A nanobody against a bacterial bacteriocin-protection protein

A tryptophan sits on a helix of the bacterial bacteriocin-protection protein, at a site that mixes hydrophobic side chains with positively charged lysines and arginines. This protein is the target, and the binder is a nanobody. All structures and binding effects described here are computed rather than measured.

Target sequence: MKLIKTRVPMDLSKALAVASPARDLWADITPIARRDWILWISSAKQPETRKRRIKKACVMLGSGQRRVCCFGGIKWLMKSQRF

Starting nanobody, numbered sequentially rather than by an antibody scheme: QVQLVESGGGLVQPRGSLRLSCAASGFTFSIFSMSWYRQAPGKEREMVSTIEFIDGDTNYSDSVKGRFTISRDNAKNTVYLHMNSLKPEDTAVYYCNAEDPLSSPWGQGTQVTVSS

The tryptophan is the target's W40, and the binder's F32 and I54 start out resting against it. Each candidate mutates the parent sequence, meaning the best design so far. Mutated positions always belong to the binder, and the residues they touch belong to the target.

The first candidate changes I to F at position 54 in CDR2 and S to W at position 104 in CDR3. I54 lies against W40 and V68, while S104 grazes K45. The result is a large predicted loss, with no reliable bound structure to explain it.

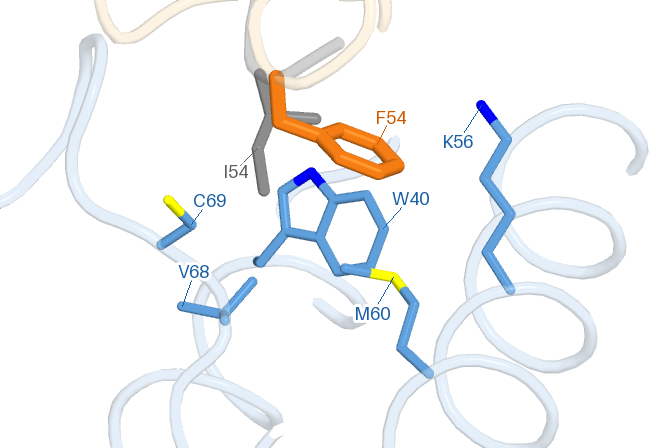
I to F at position 54, overlaid on the parent pose, with the old side chain gray, the new one orange and target residues including W40 and V68 blue. Only one of the repeated predictions is pictured each time, with dashes for its possible hydrogen bonds; some don't hold up in repeat predictions, and the text doesn't count them.

Next come F to H at position 53 in CDR2 and E to P at position 99 in CDR3. F53 brushes F71, whereas E99 touches S43, hydrogen-bonds to the K45 backbone and forms a salt bridge with R53. Predicted affinity decreases sharply. No pose is trustworthy, but proline can supply neither polar interaction, which may explain the loss.

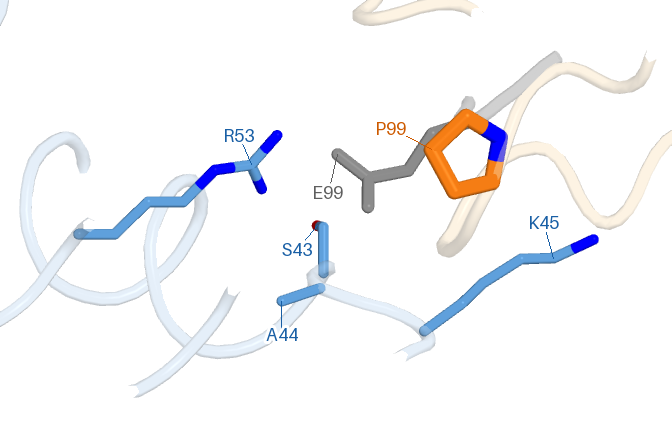
E to P at position 99, overlaid on the parent pose near the target's S43, K45 and R53.

D to E at position 57 in CDR2 and E to N at position 99 alter the salt-bridge partners of K56 and R53, respectively. This candidate comes out far behind in the prediction and cannot be placed reliably. Since position 57 keeps its charge, the neutral asparagine is the likelier cause.

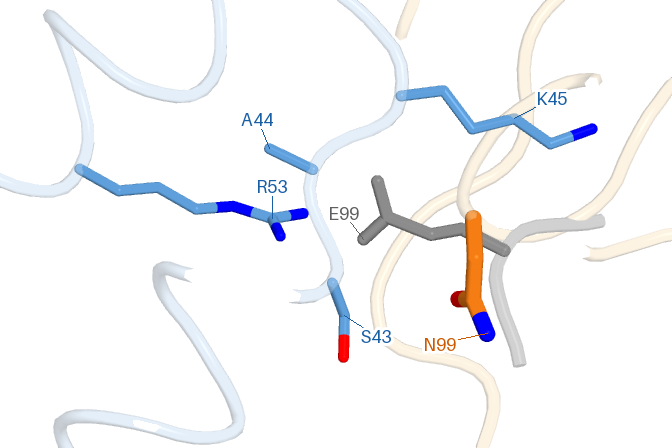
E to N at position 99, overlaid on the parent pose near the target's S43, K45 and R53.

Another candidate combines F to K at position 29 in CDR1 with D to W at position 55 in CDR2. F29 skims G73, W76 and L77, and D55 forms a salt bridge with K56. The modelled interaction gets stronger, and both mutations enter the parent sequence. W55 spreads across W37, W40, K56, M60, Q65 and V68, while K29 only grazes G73 and Q81. The binder shifts, giving up packing against the target's L39 and S43. Covering a largely hydrophobic patch with a broad indole ring probably outweighs these contacts and the lost salt bridge, although neither mutation is tested alone.

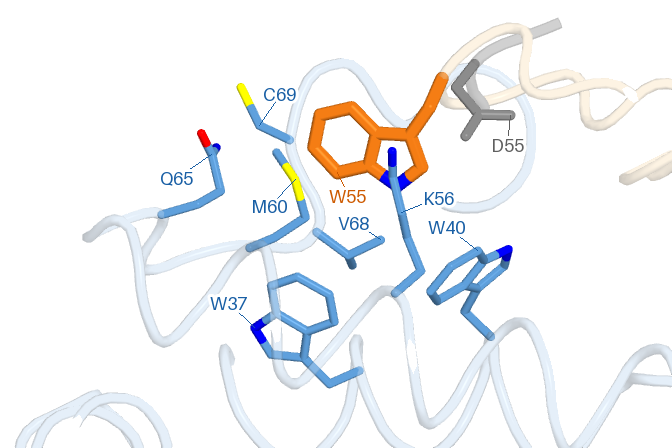
D to W at position 55, among the target's W37, W40, K56, M60 and V68.

W to E at position 55 replaces the ring on that patch, and E to F at position 99 replaces the partner of K45 and R53. A large predicted loss follows, without a dependable pose. The pair plausibly mismatches both sites, putting charge on a nonpolar surface and an uncharged ring beside arginine.

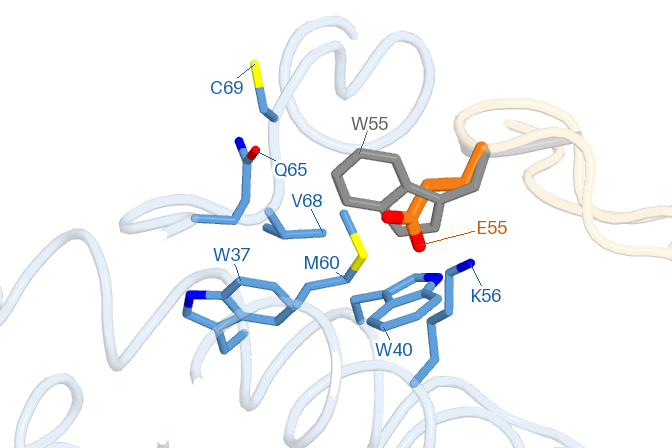
W to E at position 55, overlaid on the parent pose near the target's W37, W40 and K56.

The same tryptophan changes in W to F at position 55, alongside P to Y at position 101 in CDR3, where proline just reaches K45. The candidate is predicted to bind more weakly. F55 keeps the patch except Q65, and Y101 meets L39 and M78. Elsewhere some packing is gained, but the binder's N59 loses its hydrogen bond to R52. The smaller ring may cover the patch less fully, though the tyrosine could also be responsible.

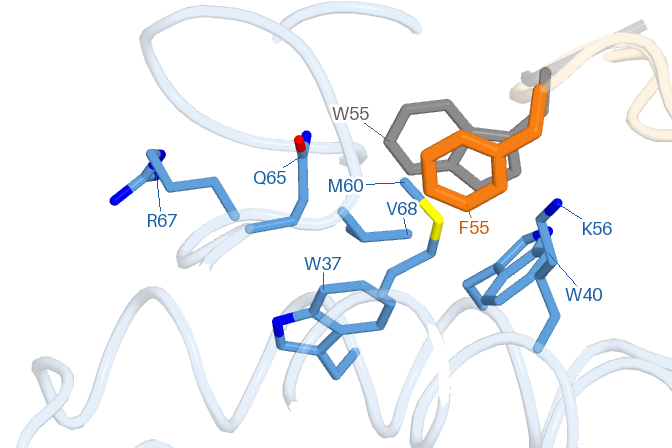
W to F at position 55, among the target's W37, W40, M60 and Q65.

I to F at position 54 and S to W at position 104 now return, with I54 touching W40, V68 and F71 and S104 grazing K45. Predicted affinity increases, and both are carried forward. F54 lies against W40, V68 and C69, and W104 against K45, whose long aliphatic stem suits an aromatic face. As the pose adjusts, the binder's E99 leaves K45 and hydrogen-bonds to S43. This pair fares badly in the starting design, so its benefit depends on the binder's K29, W55 or both, perhaps through the pose they establish.

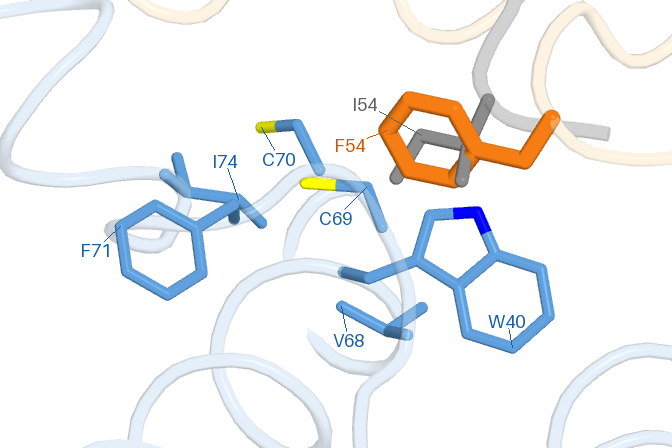
I to F at position 54, beside the target's W40, V68, C69 and F71.

S to G at position 33 in CDR1 and E to Y at position 99 both involve R53, which the serine brushes and the glutamate pairs with. The modelled interaction gets much weaker. The pose is uncertain, but lost charge and added bulk at position 99 are plausible causes.

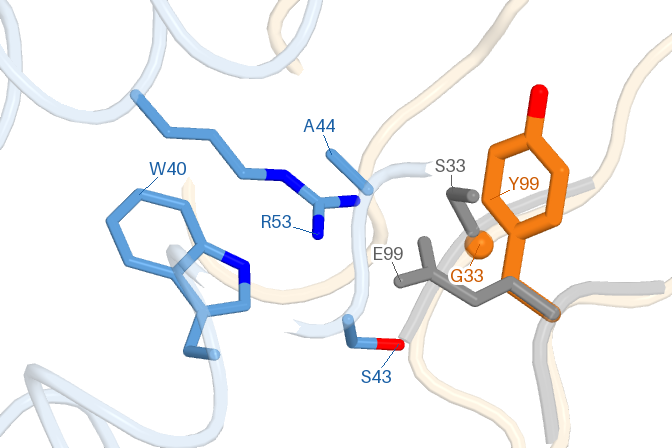
E to Y at position 99 and S to G at position 33, overlaid on the parent pose near the target's S43 and R53.

E to D at position 99 shortens the acid that links S43 and R53, while P to F at position 101 enlarges a residue now resting on M78. The prediction puts this pair far behind. No reliable structure shows why, but keeping the charge is evidently not enough here.

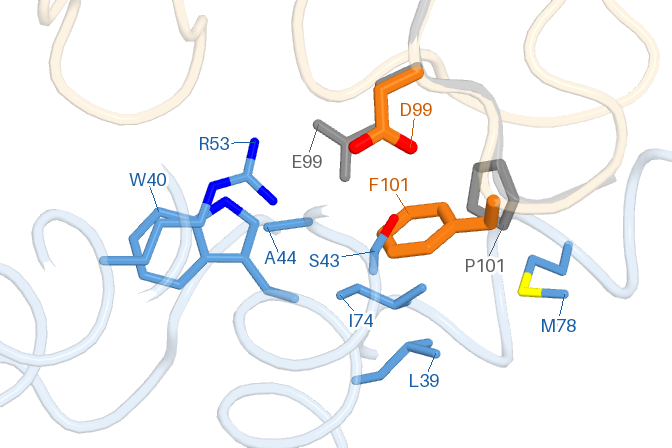
P to F at position 101 and E to D at position 99, overlaid on the parent pose near the target's S43, R53 and M78.

E to D at position 99 is then paired with W to N at position 104, replacing the ring against K45. This brings a predicted loss. In a shifted pose, D99 keeps the R53 salt bridge but loses the S43 hydrogen bond, and N104 still touches K45. Shorter reach or reduced coverage of the lysine may outweigh a new hydrogen bond from the binder's S33 to R53.

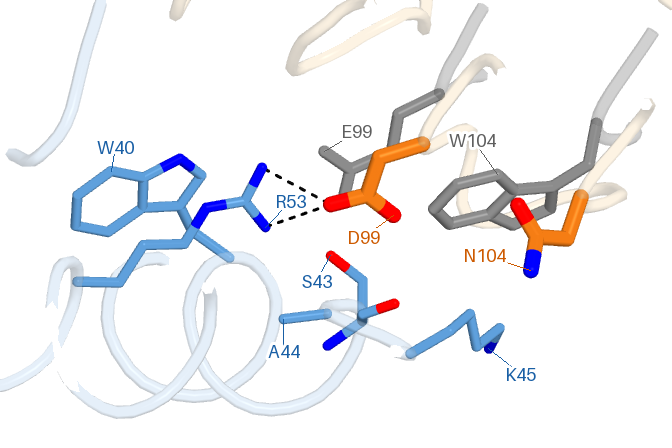
E to D at position 99 and W to N at position 104, beside the target's S43, K45 and R53.

The next candidate carries F to M at position 27 in CDR1 and D to G at position 57. F27 rests on Q81, and D57 forms a salt bridge with K56. Predicted affinity decreases steeply, leaving no credible pose. Glycine removes the charge and may loosen CDR2, though the methionine could contribute.

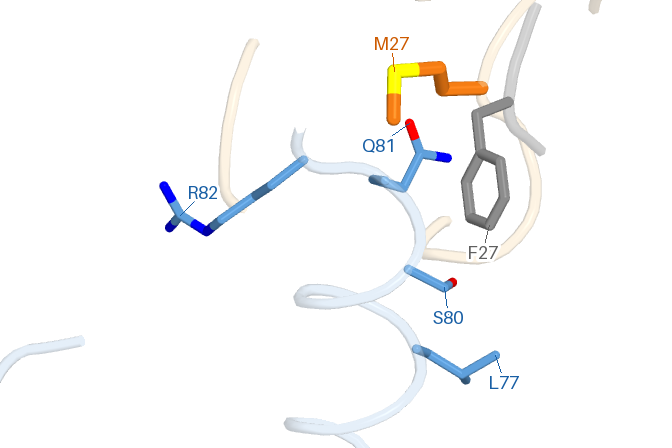
F to M at position 27, overlaid on the parent pose near the target's L77 and Q81.

F to W at position 27 enlarges that neighbour of Q81, and E to D at position 52 in CDR2 shortens a second acid paired with R53. The design is predicted to bind far more weakly. Its placement is unreliable, so poor reach by aspartate and crowding by tryptophan remain conjectures.

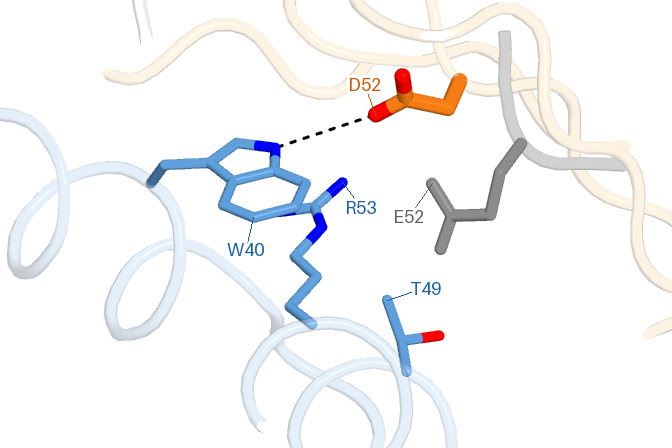
E to D at position 52, beside the target's W40, T49 and R53.

N to Q at position 59 in CDR2 accompanies D to V at position 100 in CDR3. N59 touches and hydrogen-bonds to R52, while D100 has no lasting contact. The candidate comes out ahead in the prediction and becomes the parent sequence. Q59 touches R52 without the hydrogen bond, and V100 merely skims S43, which explains little. The gain may instead come from a shift that lets the binder's S30 meet I74 and form two hydrogen bonds to the K75 backbone.

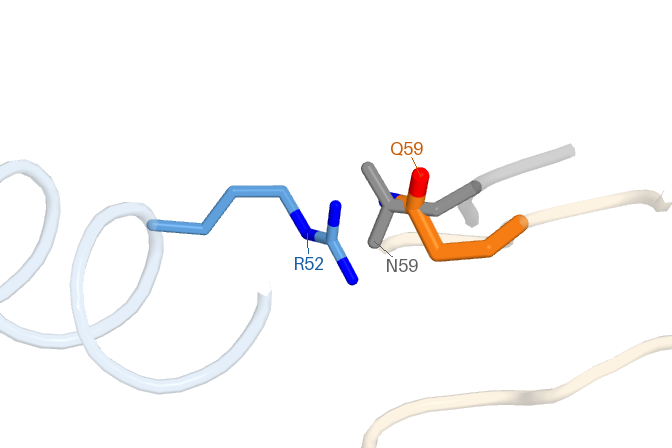
N to Q at position 59, beside the target's R52.

K to E at position 29 reverses the charge of a residue now lying on W76, and E to N at position 99 neutralizes the partner of S43 and R53. The predicted loss is large. No pose is dependable, but the result echoes the earlier asparagine and suggests a need for the salt bridge.

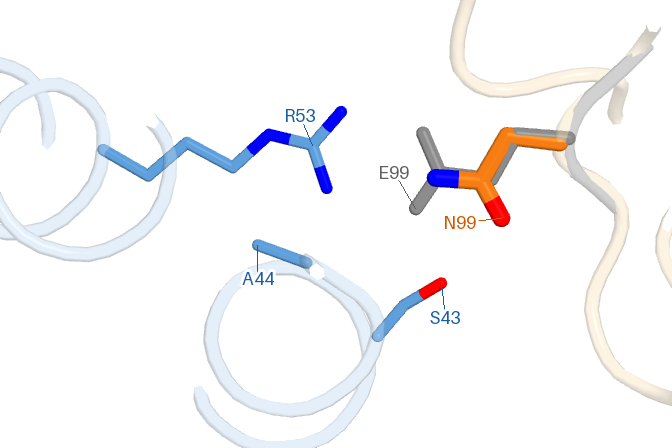
E to N at position 99, overlaid on the parent pose near the target's S43 and R53.

E to Q at position 99 keeps the length of that side chain, while P to I at position 101 replaces a proline now against W76. The modelled interaction again gets far weaker, with no settled pose. Length without charge may be insufficient, although losing proline could also reshape CDR3.

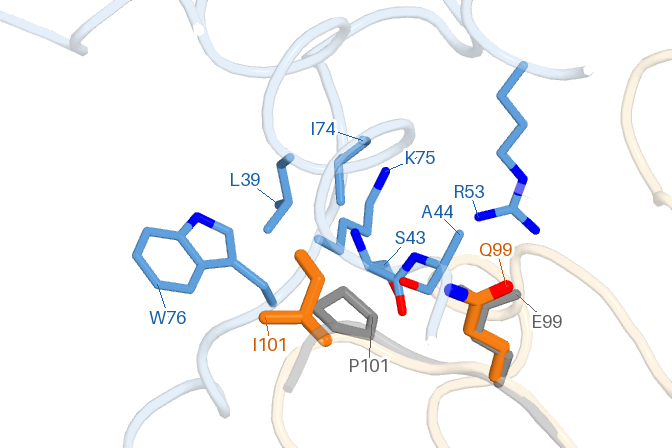
P to I at position 101 and E to Q at position 99, overlaid on the parent pose near the target's S43, R53 and W76.

E to D at position 99 returns with W to T at position 104. Both parent residues touch S43, with E99 also engaging R53 and W104 covering K45. Predicted affinity decreases greatly. D99 again retains the salt bridge without the S43 hydrogen bond, T104 touches only K45, and the binder's S30 slips off I74 as the pose moves. A looser hold around the target's S43 is a likely contributor.

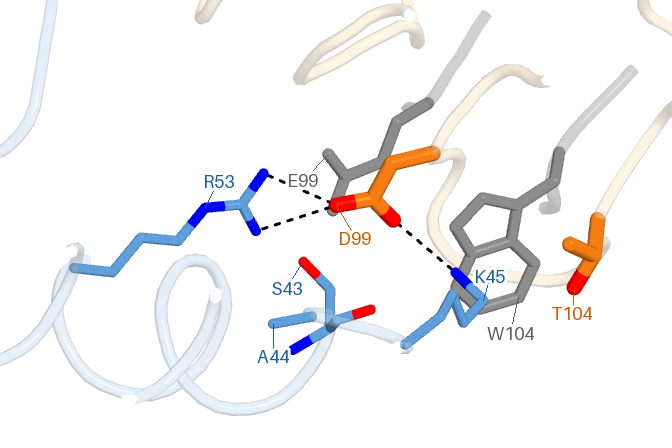
E to D at position 99 and W to T at position 104, beside the target's S43, K45 and R53.

F to I at position 54 and W to D at position 55 restore the starting residues where two rings cover W40, V68 and their neighbours. This candidate comes out behind in the prediction. D55 regains the K56 salt bridge, and I54 touches W40, M60 and V68 and makes a backbone hydrogen bond with F71. These apparently fail to repay the lost aromatic packing and, in the shifted pose, the broken hydrogen bonds between the binder's S30 and K75.

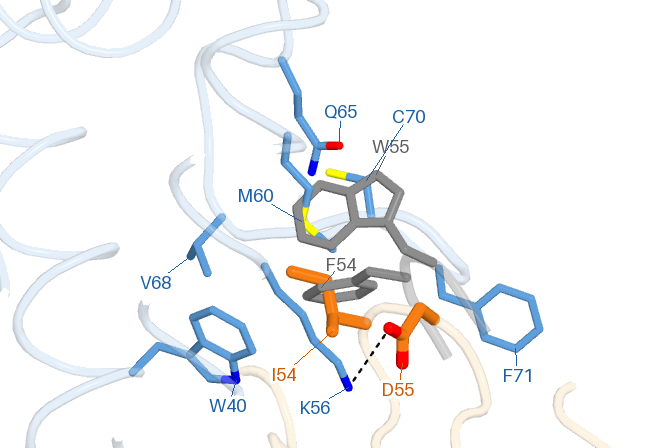
F to I at position 54 and W to D at position 55, among the target's W40, K56, V68 and F71.

The best design overall carries K29, F54, W55, Q59, V100 and W104. It has a confidently modelled interface and is predicted to bind far more tightly than the starting nanobody.

Final sequence: QVQLVESGGGLVQPRGSLRLSCAASGFTKSIFSMSWYRQAPGKEREMVSTIEFFWGDTQYSDSVKGRFTISRDNAKNTVYLHMNSLKPEDTAVYYCNAEVPLSWPWGQGTQVTVSS

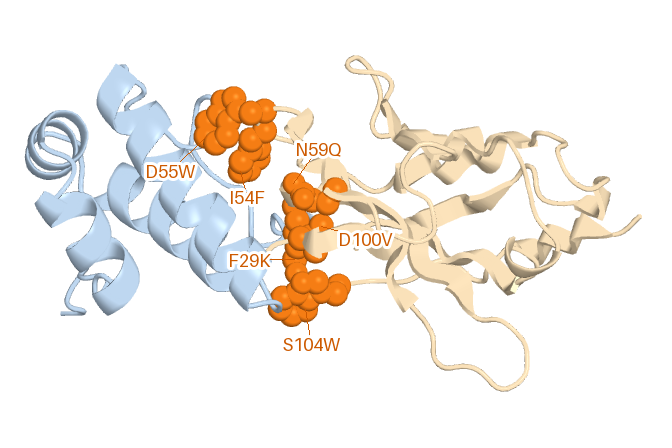
The final complex, with the target pale blue, the binder pale orange and side chains that differ from the start as orange spheres.

The predictions favor an aromatic core flanked by acids, although paired mutations leave individual contributions inferred. The binder's F32, F54 and W55 gather around the target's W40, with W55 extending over W37, M60 and V68. W104 covers the target's S43 and K45, but it and F54 bring a predicted gain only once K29 and W55 are present. At the edges, the binder's S30 hydrogen-bonds to the K75 backbone, K29 and P101 meet W76, and Q59 rests on R52.

Among the binder's acids, the predictions favor D57 facing K56, and E52 and E99 facing R53. Position 99 appears to need both the charge and the reach of glutamate, since every candidate that replaces it falls behind. An acid is not favored beside every positive charge, however, as tryptophan appears to serve position 55 better. The changes to avoid are neutralizing or shortening those three acids, shrinking the rings at positions 54, 55 and 104, and, less certainly, replacing the binder's F27 or P101.